# Fitting a nanobody to toxin Y4kP

This site on the bacterial toxin Y4kP poses a mixed chemical problem. A strand offers backbone hydrogen bonds, neighboring helices offer greasy surfaces, and positively charged arginines sit among them.

Target sequence: MRLIWTRRYLRELDAIGVYIAERNPRAAAKVVRAIHQTTARLLSDNPHLGRSGEIEGTRELVVPGLPYIVAYRVTEEQVDIVFVQHAAREWPDDA

Starting nanobody: QVQLVESGGGLVQAGGSLRLSCAASGRTSDIAQMGWFRQAPGKEREFVAAIDLTFGDTYYADSVKGRFTISRDNAKNTVYLQMNSLKPEDTAVYYCAAAEEIITRFRESDFDYWGQGTQVTVSS

Every structure and binding effect here is computed rather than measured. Numbering runs sequentially along each chain, without an antibody numbering scheme.

Initially, the binder's CDR3 loop pairs with the target strand at Leu3 and Trp5, CDR2 rests against a helix, and CDR1 reaches target Arg7. Each mutant is built from and compared with the parent sequence, meaning the best binder so far.

## Gln33Met and Arg105Gln

Do these mutations reduce predicted affinity?

Result: No, they raise it, and this becomes the parent sequence. Binder Gln105 keeps the packing and backbone hydrogen bond with target Arg2, while binder position 33 still makes no steady contact. Removing a positive charge beside Arg2 plausibly helps, though neither mutation is tested alone.

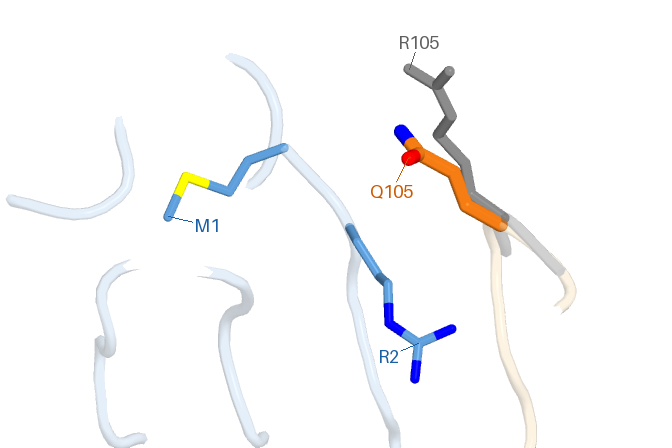
Arg105Gln near target Met1 and Arg2, with the old side chain gray, the new one orange and target residues blue. The close-ups each come from a single predicted structure, whose polar contacts are dashed; the text counts only contacts that most of the models share.

## Asp30Trp and Glu101Leu

How does modelled binding shift with this pair?

Result: It shifts sharply downward. Binder Asp30 had formed a salt bridge with target Arg7, and Glu101 lay against target Ile4 and Thr6. The mutant cannot be placed reliably, so blaming the lost acids is an inference.

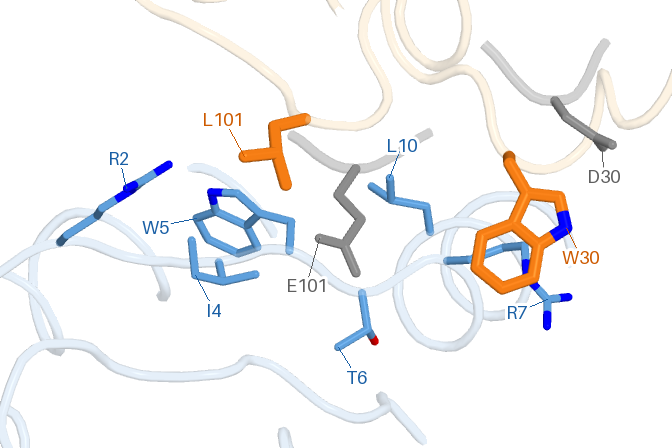
Asp30Trp and Glu101Leu near target Ile4, Thr6 and Arg7.

## Ile102Leu and Thr104Ile

Is this a gain-of-binding mutant?

Result: No, it loses much of its predicted binding and has no dependable pose. In the parent sequence, Ile102 and Thr104 pair backbone to backbone with target Trp5 and Leu3. Reshaping their side chains may disturb that pairing.

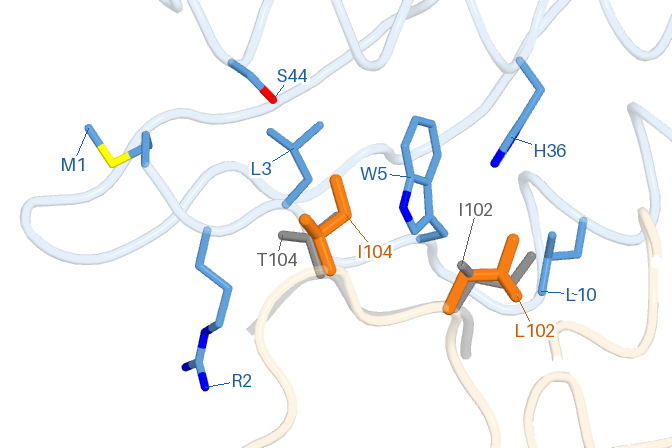
Ile102Leu and Thr104Ile near target Leu3, Trp5 and Leu10.

## Ala32Pro, Ile102Glu and Asp110Tyr

Does this trio weaken predicted binding?

Result: Yes, greatly, leaving the binder's placement uncertain. Binder Ala32 only grazed target Leu10. Likelier causes are the charge Glu102 brings toward target Trp5 and Leu10, and the loss of Asp110's salt bridge to target Arg2.

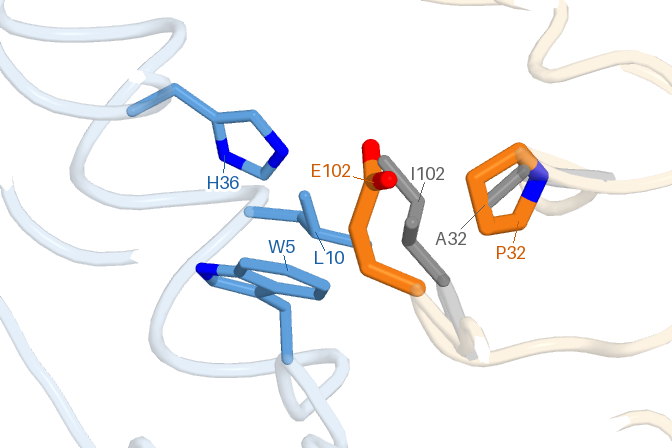
Ile102Glu and Ala32Pro overlaid on the parent pose, near target Trp5 and Leu10.

## Phe55Leu, Ile102Leu and Arg107Tyr

Which way does computed affinity move here?

Result: Far downward, with no trustworthy pose. Binder Phe55 had covered target Leu13, Val32, Arg33 and His36, a patch leucine may fill poorly. The mutant also alters Ile102 and removes Arg107's salt bridge to target Glu77.

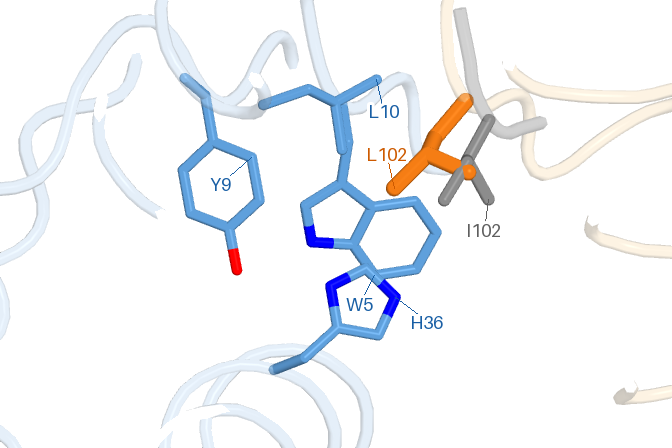
Ile102Leu overlaid on the parent pose, near target Trp5, Tyr9 and Leu10.

## Ile102Trp and Arg107Asp

Should this pair count as a gain?

Result: No, predicted binding falls steeply, and no clear pose emerges. An acid at binder position 107 looks compatible with target Arg2, but tryptophan may be too bulky beside target Trp5 and Leu10.

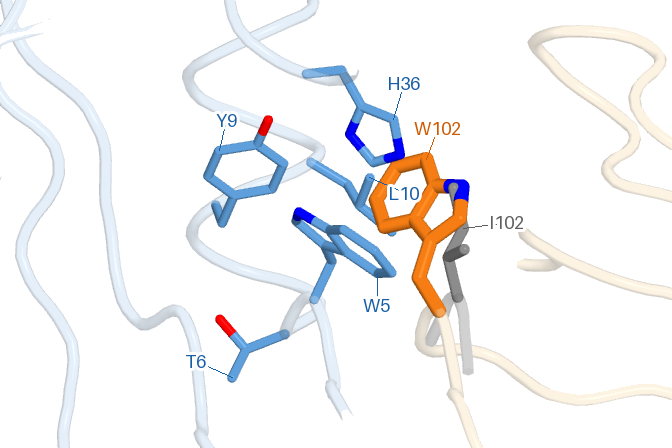
Ile102Trp overlaid on the parent pose, near target Trp5 and Leu10.

## Glu100Thr and Asp110Thr

Do two threonines lower expected affinity?

Result: Yes, by a wide margin, and the pose becomes uncertain. The replaced binder acids had faced target Arg7 and Arg2, respectively. Threonine is short and neutral, so it probably cannot stand in for them.

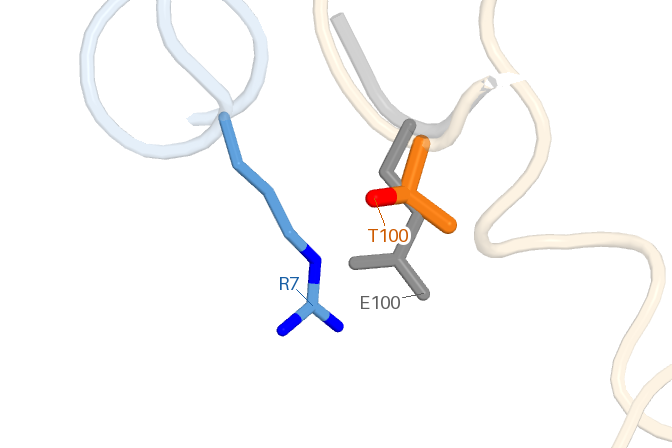
Glu100Thr overlaid on the parent pose, near target Arg7.

## Met34Val, Ala99Ile and Gln105Glu

How does predicted binding shift, if at all?

Result: It shifts strongly upward, and all three mutations carry forward. Binder Glu105 keeps glutamine's contacts with target Arg2 and adds a complementary charge, though no salt bridge appears. Val34 and Ile99 make no steady target contact but might support the binder's loops. Elsewhere, binder Ile102 gains contact with target His36, and Arg107 loses its bridge to target Glu77. No single mutation can take the credit.

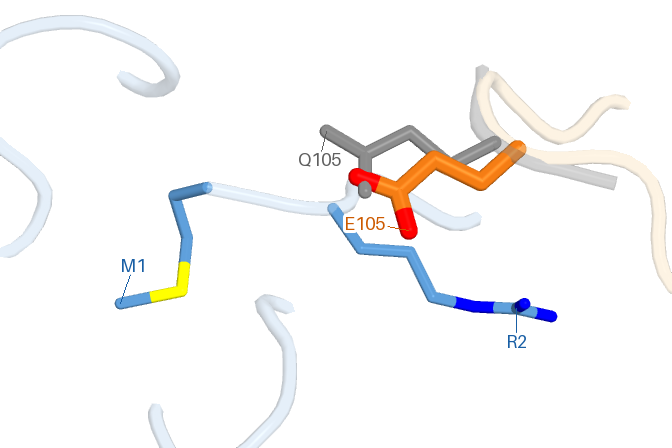
Gln105Glu near target Met1 and Arg2.

## Phe55Tyr and Glu101Met

Does this mutant qualify as a binding gain?

Result: No, it suffers a large predicted loss and lacks a reliable pose. Tyrosine's hydroxyl may fit poorly near target Leu13 and Val32, or methionine may disturb the contact with target Ile4 and Thr6.

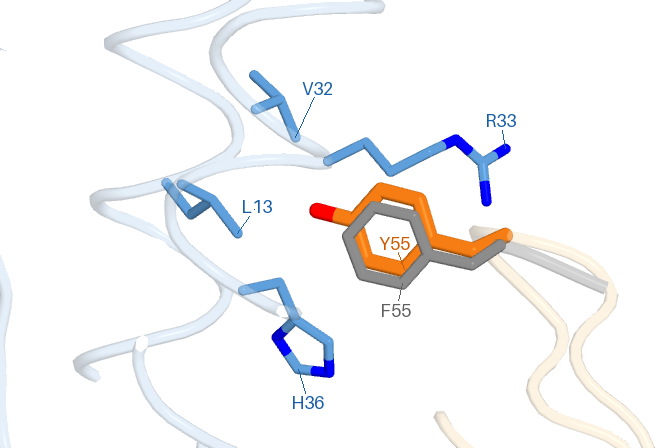
Phe55Tyr near target Leu13, Val32, Arg33 and His36.

## Thr104Val and Asp110Trp

Does this pair reduce computed affinity?

Result: Yes, severely, with no convincing placement. Valine mimics threonine's shape but lacks the hydroxyl that bonds to target Leu3's backbone. Tryptophan removes a salt bridge to target Arg2. Either loss could matter.

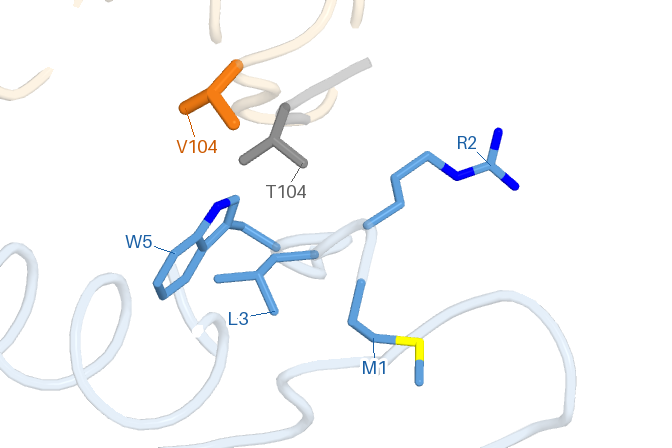
Thr104Val near target Leu3 and Trp5.

## Ser29Lys, Asp30Leu and Glu100Gln

Where do these mutations take modelled binding?

Result: Sharply downward. Binder Leu30 only brushes target Arg7, where aspartate made a salt bridge. Gln100 still lies against Arg7 and adds a hydrogen bond, while position 29 remains without steady contact. The added bond apparently cannot offset losing two negative charges and adding a positive one.

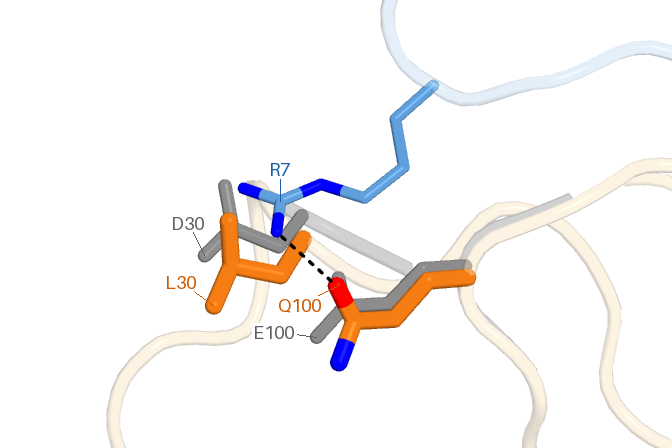
Glu100Gln and Asp30Leu near target Arg7.

## Asp30Leu, Phe55Tyr and Thr104Val

Is this combination a gain for binding?

Result: No, predicted binding is far weaker, and the pose is unresolved. The binder gives up its side-chain bonds from Asp30 to target Arg7 and from Thr104 to target Leu3. Tyrosine's effect cannot be separated from those losses.

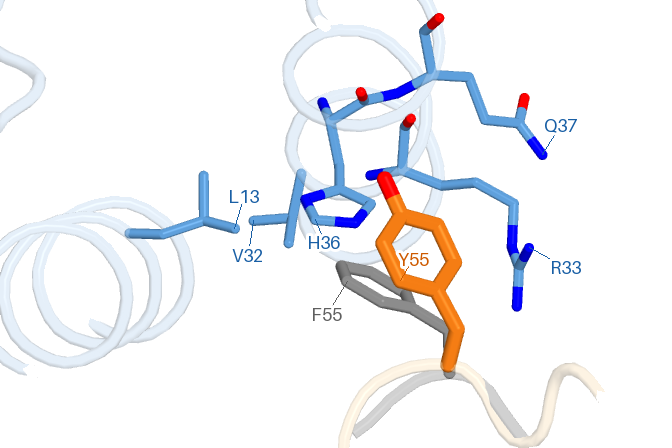
Phe55Tyr overlaid on the parent pose, near target Val32, Arg33 and His36.

## Thr104Ser, Glu105Met and Arg107Tyr

Do these changes cut predicted affinity?

Result: Yes, heavily. Binder Ser104 keeps both hydrogen bonds to target Leu3 but stops packing against Leu3 and Trp5, suggesting that threonine's methyl group matters too. Met105 and Tyr107 both touch target Arg2, but position 105 loses its charge and backbone hydrogen bond.

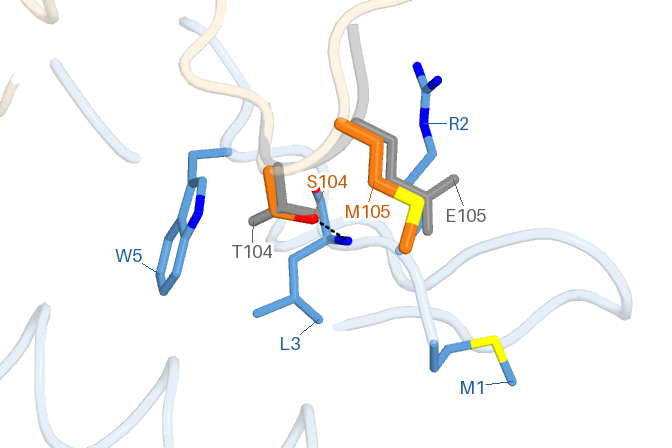
Thr104Ser and Glu105Met near target Arg2, Leu3 and Trp5.

## Met33Gln, Asp57Lys and Asp112Glu

How does computed binding respond to this trio?

Result: It shifts upward, making this the parent sequence. Binder position 57 loses its salt bridge to target Arg33, and positions 33 and 112 make no steady contact before or after. Binder Phe55 also loses its backbone bond to Arg33, and Ile102 its contact with target His36. The contacts do not explain the improvement.

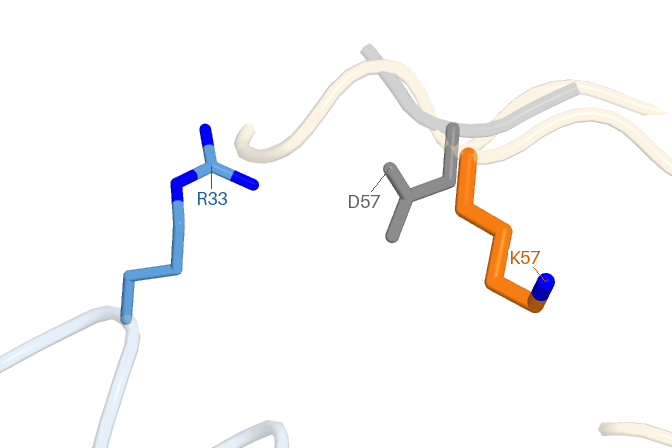
Asp57Lys near target Arg33.

## Phe55Tyr, Thr104Pro and Glu105Pro

Should this be considered a gain-of-binding mutant?

Result: No, modelled binding drops steeply, without a credible pose. Proline lacks a backbone NH and restricts the chain, so two in succession probably disrupt pairing with target Leu3. Tyrosine may contribute as well.

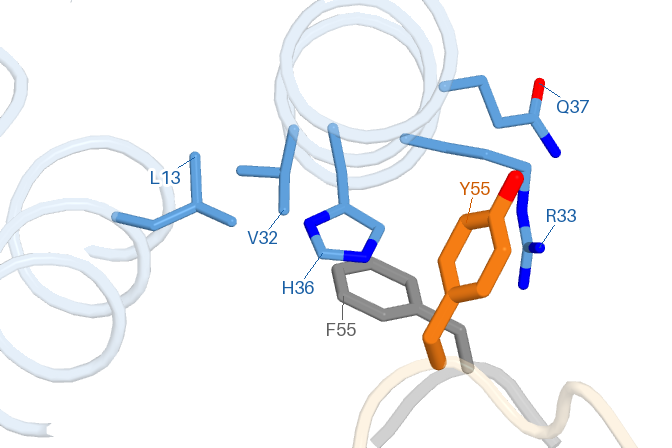
Phe55Tyr overlaid on the parent pose, near target Leu13, Val32 and His36.

## Asp30Thr, Ile102Asn and Arg107Lys

Does this set diminish expected affinity?

Result: Yes, greatly, and placement is uncertain. Lysine preserves the charge at binder position 107, but threonine cannot form a salt bridge with target Arg7, and polar asparagine probably suits target Trp5 and Leu10 poorly.

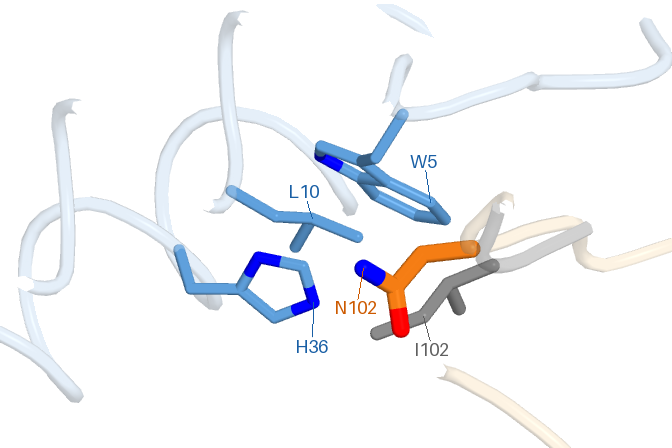
Ile102Asn overlaid on the parent pose, near target Trp5 and Leu10.

## Glu101Asp and Ile102Val

How does predicted binding shift when each side chain loses a carbon?

Result: Far downward, with no dependable pose. Binder Glu101 had rested on target Ile4 and Thr6, and Ile102 on target Trp5 and Leu10. Their chemistry is preserved, which suggests that reach matters at one or both positions.

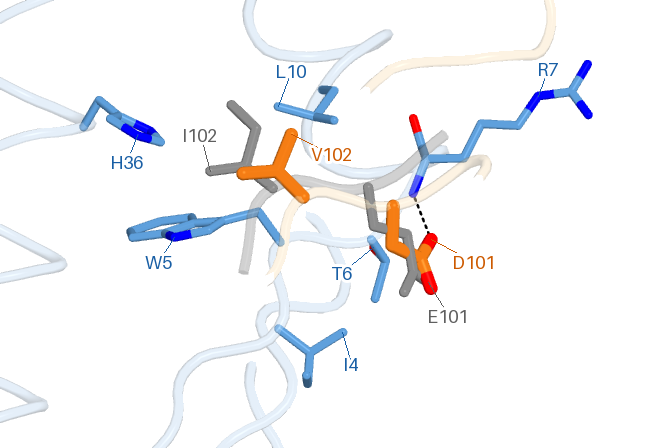
Glu101Asp and Ile102Val near target Ile4, Trp5, Thr6 and Leu10.

## What this target wants

The best design carries Met34Val, Asp57Lys, Ala99Ile, Arg105Glu and Asp112Glu, with position 33 back to glutamine. It is predicted to bind far better than the starting nanobody, through a confidently modelled interface.

Final sequence: QVQLVESGGGLVQAGGSLRLSCAASGRTSDIAQVGWFRQAPGKEREFVAAIDLTFGKTYYADSVKGRFTISRDNAKNTVYLQMNSLKPEDTAVYYCAAIEEIITEFRESDFEYWGQGTQVTVSS

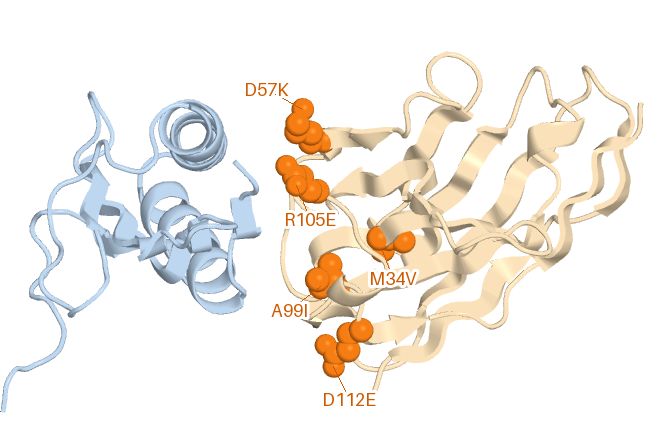
The final complex, with the target pale blue, the binder pale orange and side chains that differ from the start as orange spheres.

The predictions favor a CDR3 that pairs with the target strand through Ile102 and Thr104. Isoleucine fits against target Trp5 and Leu10, while threonine supplies both a hydroxyl and a methyl group beside target Leu3. Binder Glu101 and Ile103 cover target Ile4, and Phe55 lays an aromatic ring on the helical patch.

They also favor acids at binder positions 30 and 100, facing target Arg7, and at 105 and 110, facing target Arg2. The salt bridge to target Arg33 appears dispensable.

The predictions argue against removing those four acids, resizing Ile102 or making it polar, replacing Phe55 or Thr104, and putting proline in the pairing segment. Because every mutant combines changes, these preferences for individual positions remain inferences.